# Nanobody variants against a Rhodococcus ArsR-family regulator

The binder covered a helix, the adjoining strands and the loop between them on its target, an ArsR-family DNA-binding transcriptional regulator from Rhodococcus. Every structure was predicted, and every outcome was inferred from those models rather than measured.

Target: MPEQHTEIRRPSLPLADVLKALGDPTRLEIIRQMSVDGEVACTTLEKTLHVSKATISYHIKTLHNVDLVTIRKEGRFYFYALRADALEAYVPGFSAHLRTLPRI

Starting nanobody: QVQLQESGGGLVQAGGSLRLSCAASGSLSGINTMGWYRQAPGKQRELVAAITNLGSTNYANSVKGRFTISRDNAANTVYLQMNSLKPEDTAVYYCNVIRFGDDGSLEDYWGQGTQVTVSS

This is the structural model for those sequences.
């Protein structure tokens, strides 16, 4: 039995639902920022997107509903981590390509 | 409102195992993230592992390969299986839920914590 097999959990959600979650300029920019270091602070998104915490939470909820992000807390601050393996499984090459594009 | 009750902590020798459990009660609807954080004396509280109700996980690098997070969505219960325990795993372990409130804002809830002590 190979103990070094890495079992990758494949996302099981309908592709159309994932693509709908990606089909928004603000959510694409959030993904771009998360893809740099694997995560991004909510406070960073407030500054770079010039939107309220409520607007950010709405967009994060949409991405969270398709299992593309996880959420952690450090002190009083939320951080949003990209499920890069899930995104790659749904749309190969997407996050890398997004980083090369001009502003959305 | 969500209330969290941890169990399963204790004293164990290095190399041993423990399983933590945390049951959530109250209103817990929609997609949420449950998890375990820990705080050692003189240190800040840090993420150990998190899991969404869709099964996506996030582990601290220091516990990868030794700890496994899982959840029973029907029971609103999260588990942490801790294997190959080391003295540096000694901490108070806190159960956590992060969810979206009715207005879409993020809310977080914490348990009281359970002590894990790993003797060398």

Numbering is sequential along each chain, with no antibody scheme. Residues belong to the binder unless marked as the target's. The parent sequence was the best design at each point, initially the starting nanobody.

1. G55→I + S56→A + F100→R + D108→Y. In CDR2, G55 had no steady contact, while S56 hydrogen-bonded to target D67 and R83. In CDR3, F100 lay against target I60, K61, H64 and I71, and D108 formed a salt bridge with target K73 and a hydrogen bond with target Y78. The predicted effect was weaker binding. The nanobody shifted pose, bringing Y108 to target D67 and R83 and leaving R100 grazing target A89, Y90 and P92. Losing several anchors together probably undid the original fit.

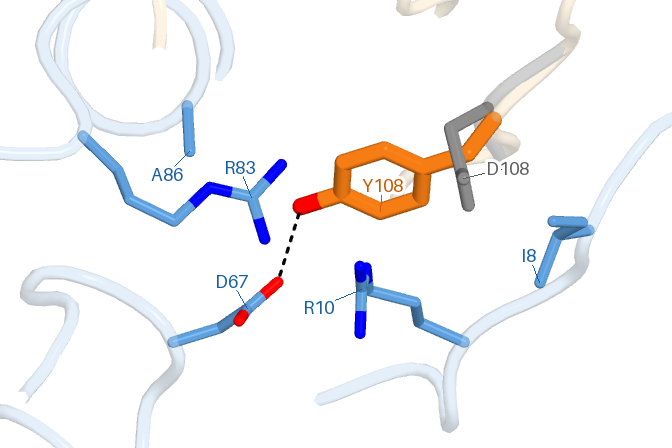
D108→Y near target D67 and R83, with the old binder laid onto the new pose, the old side chain gray, the new orange and target residues blue. Dashes in these pictures mark polar contacts in a single prediction; the text follows the consensus of the predictions, so the two can differ.

2. I31→V + T52→R + L54→P + G55→K. I31, in CDR1, rested on target H64 and N65, T52 and L54 met target D67, and G55 was free. The variant was annotated as a probably much worse binder. No reliable pose emerged, so positive charge near the target's aspartate did not appear sufficient. Proline may also have distorted CDR2.

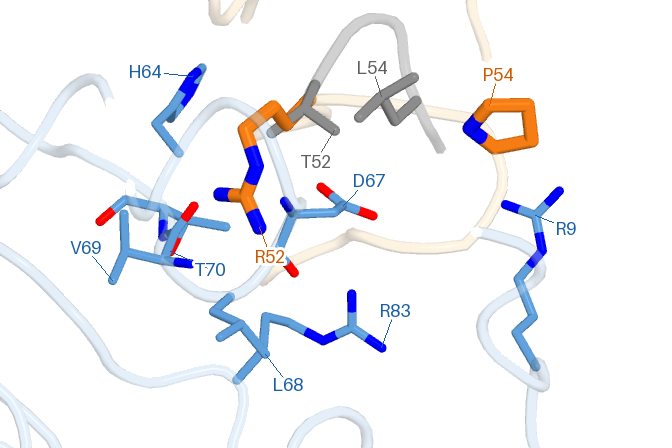
T52→R and L54→P, overlaid on the parent's pose near target H64, D67 and R83.

3. I31→N + N32→H + T52→R + I98→E. I31 and, faintly, N32 touched target H64, T52 bonded to target D67, and I98 in CDR3 covered target I71, R72 and Y78. Of the two, the parent sequence was by far the better predicted binder. The variant could not be placed confidently, possibly because glutamate disrupted a nonpolar contact.

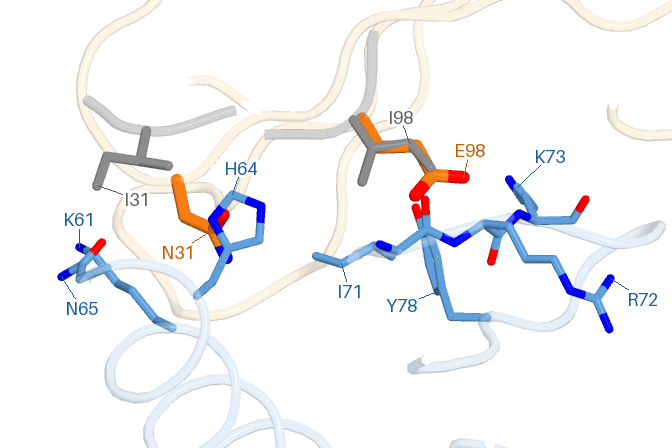
I98→E and I31→N, overlaid on the parent's pose near target H64, N65, I71 and Y78.

4. G55→L + G104→I + L106→G + D108→G. G55 was free, G104 brushed target S57, L106 sat against target I71, Y78 and Y80, and D108 paired with target K73. Binding was predicted to become much weaker. No dependable pose remained, plausibly because the new glycines stripped CDR3 of both packing and a salt bridge.

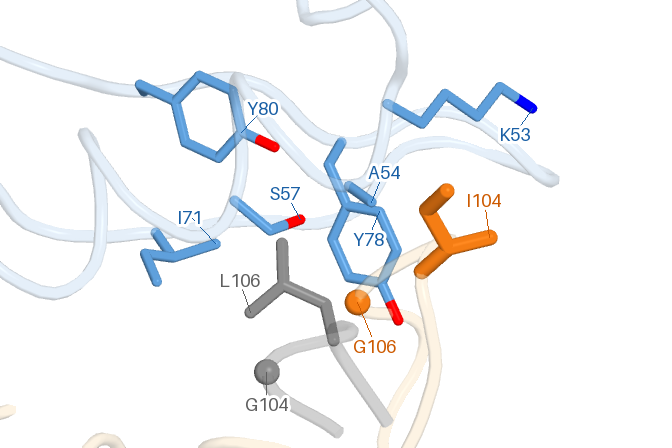
G104→I and L106→G, overlaid on the parent's pose near target S57, Y78 and Y80.

5. L106→Y. This replaced only the leucine lying against target I71, Y78 and Y80. The prediction marked it as a much worse binder. The model found no convincing pose, suggesting that an aromatic ring was too bulky beside the target's tyrosines.

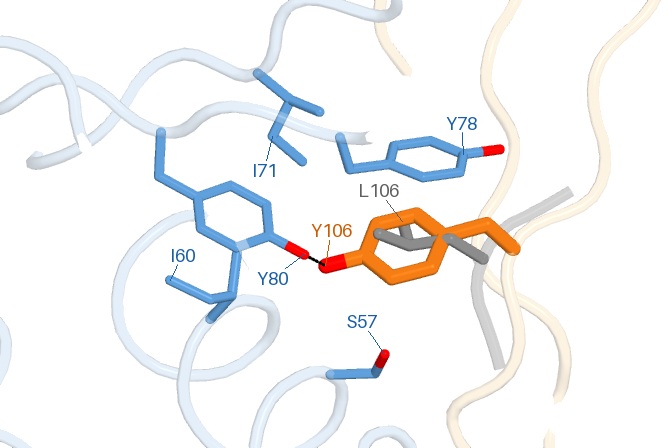
L106→Y beside target I71, Y78 and Y80.

6. T33→S. This CDR1 threonine hydrogen-bonded to target H64. Neither parent nor variant was predicted to bind better, and the parent stayed. S33 held no steady contact, but N58 settled against target T70, perhaps compensating.

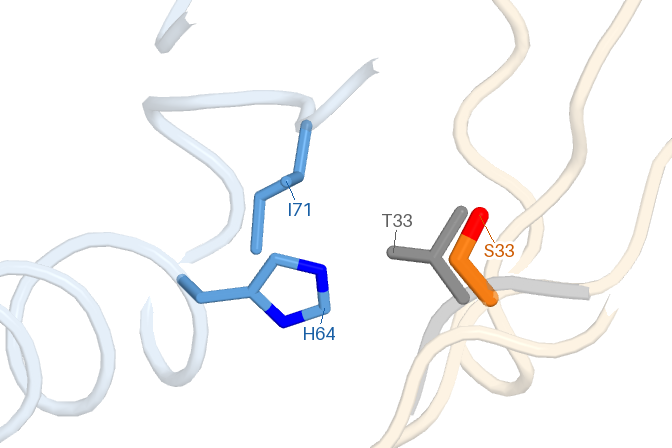
T33→S beside target H64 and I71.

7. T57→N. This CDR2 threonine had no lasting target contact. Predicted binding became neither stronger nor weaker, and the replacement was dropped. N57 only skimmed target R83. Added backbone hydrogen bonds between S56 and target D67, and contact between F100 and target S57, brought no evident benefit.

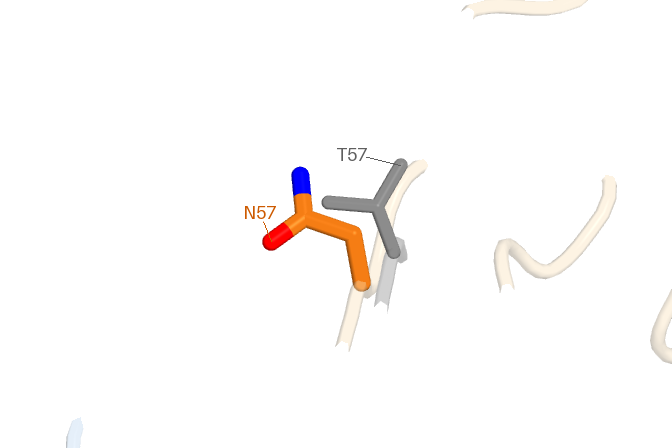
T57→N, with no target residue close enough to draw.

8. L54→K + I98→D + F100→E + G104→L. L54 leaned on target D67, I98 and F100 both met target I71 and its neighbours, and G104 grazed target S57. The computed verdict was a much worse binder. There was no trustworthy pose. Carboxylates were probably poor substitutes for two hydrophobic anchors, although no replacement was isolated.

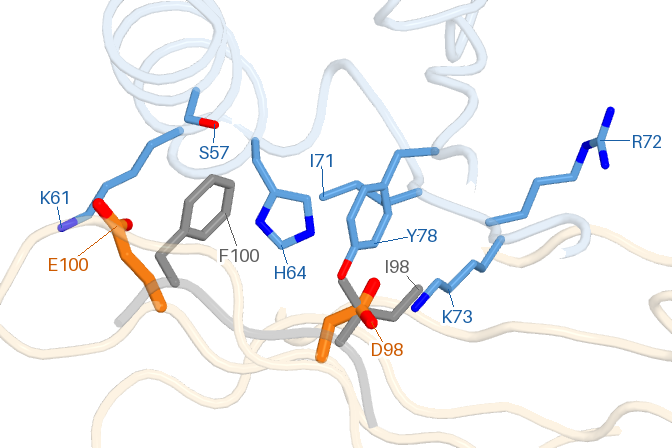
F100→E and I98→D, overlaid on the parent's pose near target K61, H64, I71 and Y78.

9. L106→Q. The leucine made nonpolar contacts with target I71, Y78 and Y80. Of the two, the variant was the better predicted binder, and it became the parent sequence. Q106 stayed against both tyrosines and hydrogen-bonded to target Y80. The backbones of Q106 and G104 bonded to target S57, and that of G101 to target K61. Slender, flexible glutamine apparently fitted where tyrosine had not, while adding a polar contact.

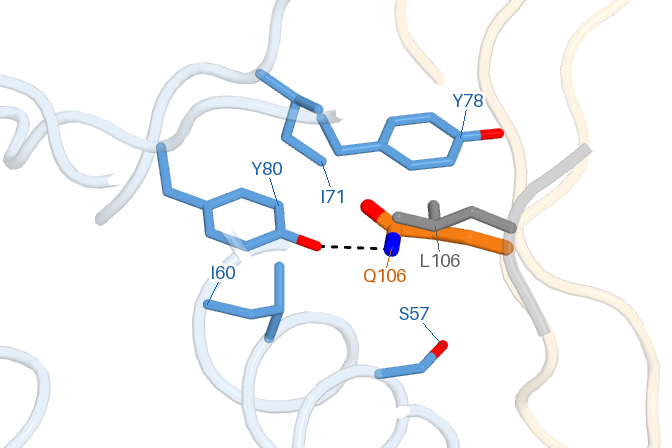
L106→Q beside target S57, Y78 and Y80.

10. I31→V. The isoleucine touched target H64 and N65. The expected effect was weaker binding. V31 kept both contacts, but the G101 backbone bond to target K61 disappeared. The local contacts did not explain the decline.

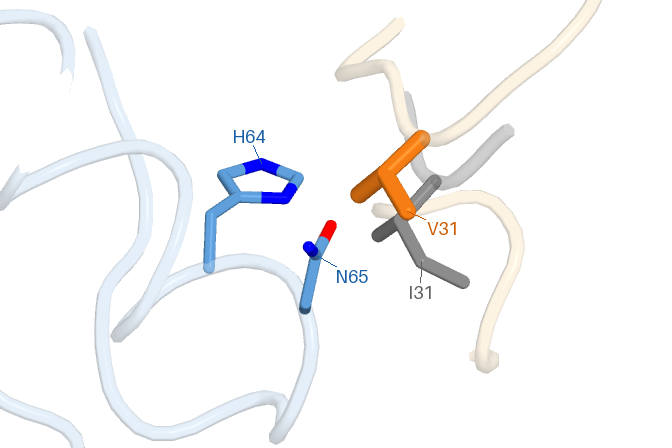
I31→V beside target H64 and N65.

11. I31→V + T52→N + S56→G + Q106→L. In this parent, I31 touched target H64 and N65, T52 scarcely reached target H64 and D67, S56 bonded to target D67 and R83, and Q106 bonded to target S57 and Y80. The variant was predicted to be a much better binder and became the parent. N52 hydrogen-bonded to target H64, D67 and the V69 backbone, the G56 backbone to target D67, and N58 to target T70. L106 regained its earlier packing. Since valine at 31 and leucine at 106 had each fared worse in single comparisons, the CDR2 pair was the likelier source of the gain, though neither was tested alone.

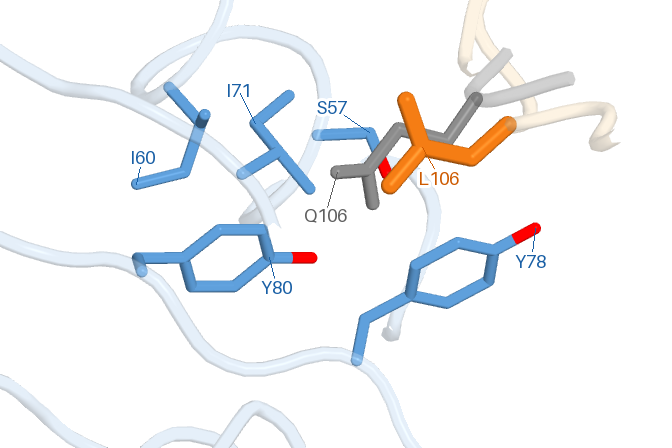
Q106→L beside target I71, Y78 and Y80.

12. N32→S. This CDR1 asparagine lightly touched target H64. The parent sequence was the better predicted binder. S32 lay against that histidine and bonded to it through the backbone, but V31 lost its packing there and T33 its hydrogen bond, apparently a poor trade.

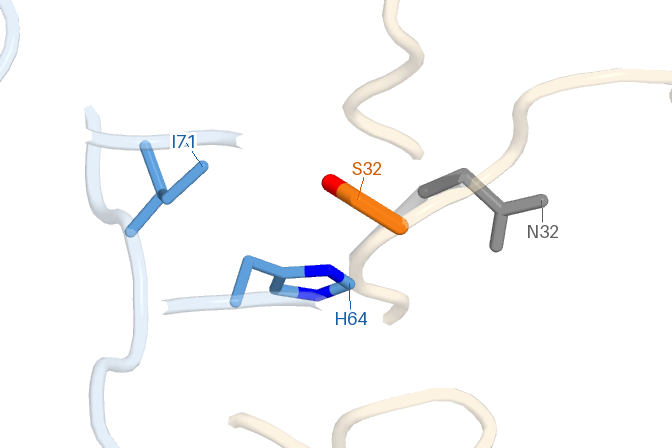
N32→S beside target H64 and I71.

13. R99→D. This CDR3 arginine, between I98 and F100, had no steady target contact. Binding was predicted to strengthen, and the variant became the parent. D99 made no steady contact either. V31 moved from target H64 to target K61, the N32 backbone bonded to target H64 as N52 lost that bond, and T33 met target T70. The benefit seemed indirect, perhaps from loop shape or reduced repulsion from this basic surface.

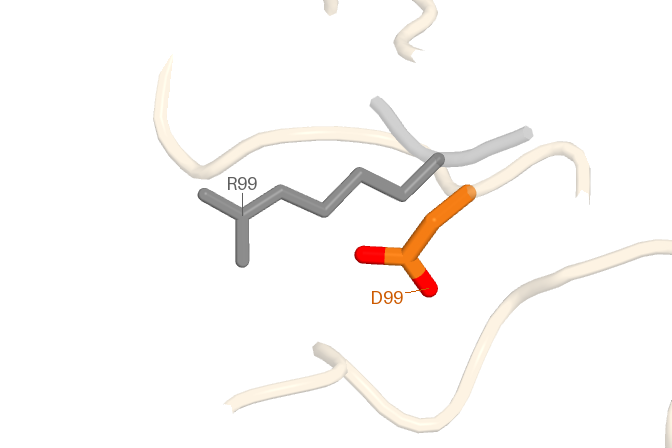
R99→D, with no target residue close enough to draw.

14. G56→I. The glycine backbone hydrogen-bonded to target D67. The variant was modelled as a much worse binder. It had no credible pose, suggesting that a large branched side chain crowded the target or strained CDR2.

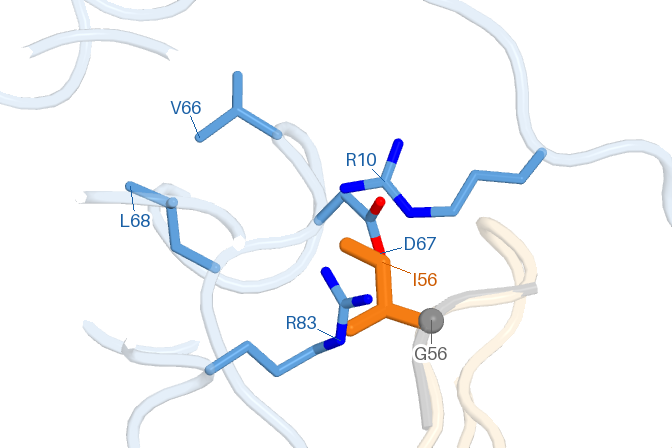
G56→I, overlaid on the parent's pose near target D67 and R83.

15. G55→R. This glycine had no stable partner on the target. Neither sequence was the better predicted binder, so the parent was kept. R55 found no partner either and probably faced solvent.

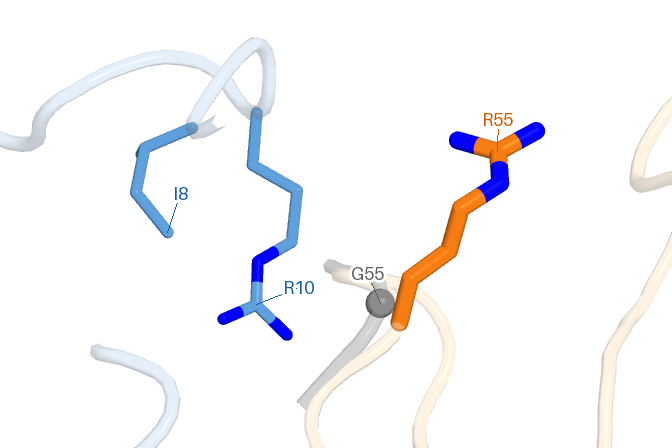
G55→R near target I8 and R10.

16. N58→T + F100→S + S105→D + D108→Y. N58 bonded to target T70, F100 lay on the target's helix and I71, S105 was free, and D108 held target K73 and Y78. The predicted effect was much weaker binding. No pose was convincing. As in variant 1, losing the aromatic anchor and salt bridge together was a plausible cause.

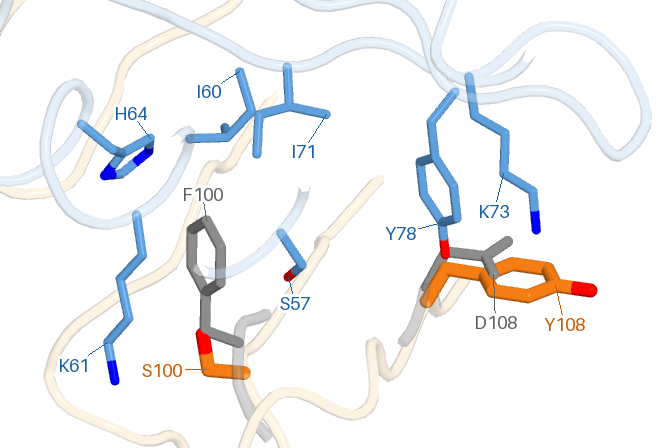
F100→S and D108→Y, overlaid on the parent's pose near target I60, I71, K73 and Y78.

17. G56→A. This added a methyl group where the backbone bonded to target D67. The prediction labelled it a worse binder. A56 kept that bond and pressed against target D67 and R83, but the T57 backbone bond to target R83 was lost, as were T33's packing and N58's bond with target T70. Even a small side chain seemed to displace its neighbours.

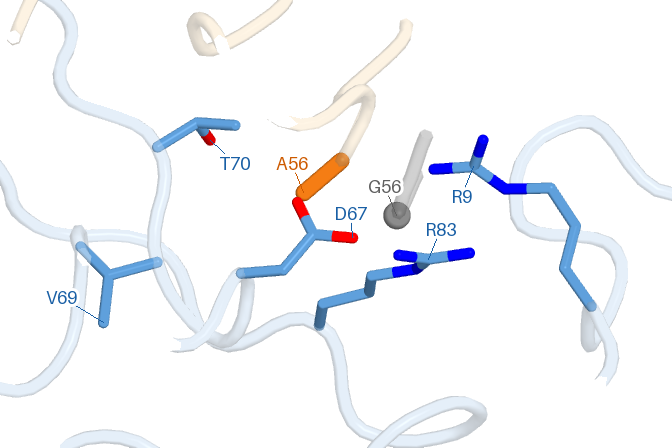
G56→A beside target D67, T70 and R83.

Variant 13 was the best overall and was predicted to bind far better than the start. It carried I31→V + T52→N + S56→G + R99→D.

Final nanobody: QVQLQESGGGLVQAGGSLRLSCAASGSLSGVNTMGWYRQAPGKQRELVAAINNLGGTNYANSVKGRFTISRDNAANTVYLQMNSLKPEDTAVYYCNVIDFGDDGSLEDYWGQGTQVTVSS

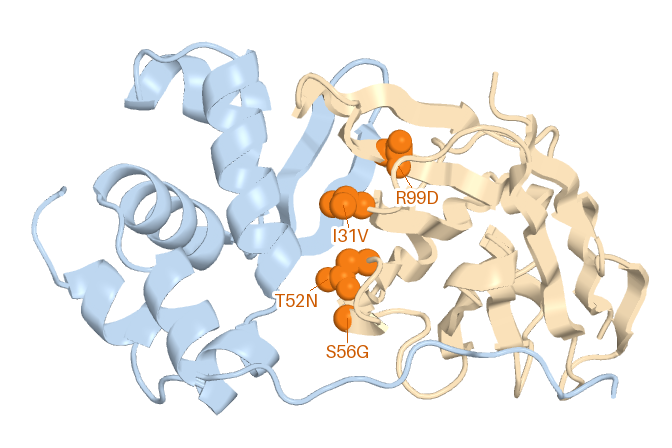
The final complex, with the target pale blue, the binder pale orange and side chains that differ from the start as orange spheres.

The predictions favored a hydrophobic CDR3 core, with I98, F100 and L106 around target I71, edged by the salt bridge from D108 to target K73. Framework Y37 and L47 supported it against target R72. Positions 98, 100 and 108 were only changed in groups, so their individual importance remained inferred. Position 106 suited a medium-sized leucine or glutamine, and position 99 favored aspartate over arginine.

Around target H64, D67 and T70, the predictions favored compact hydrogen-bonding residues: asparagine at 32, 52 and 58, threonine or serine at 33, and glycine at 56. Positions 55 and 57 tolerated the single replacements tried. The models argued against tyrosine at 106, serine at 32, alanine or isoleucine at 56, and combinations that swapped the hydrophobic anchors for charged or very small residues.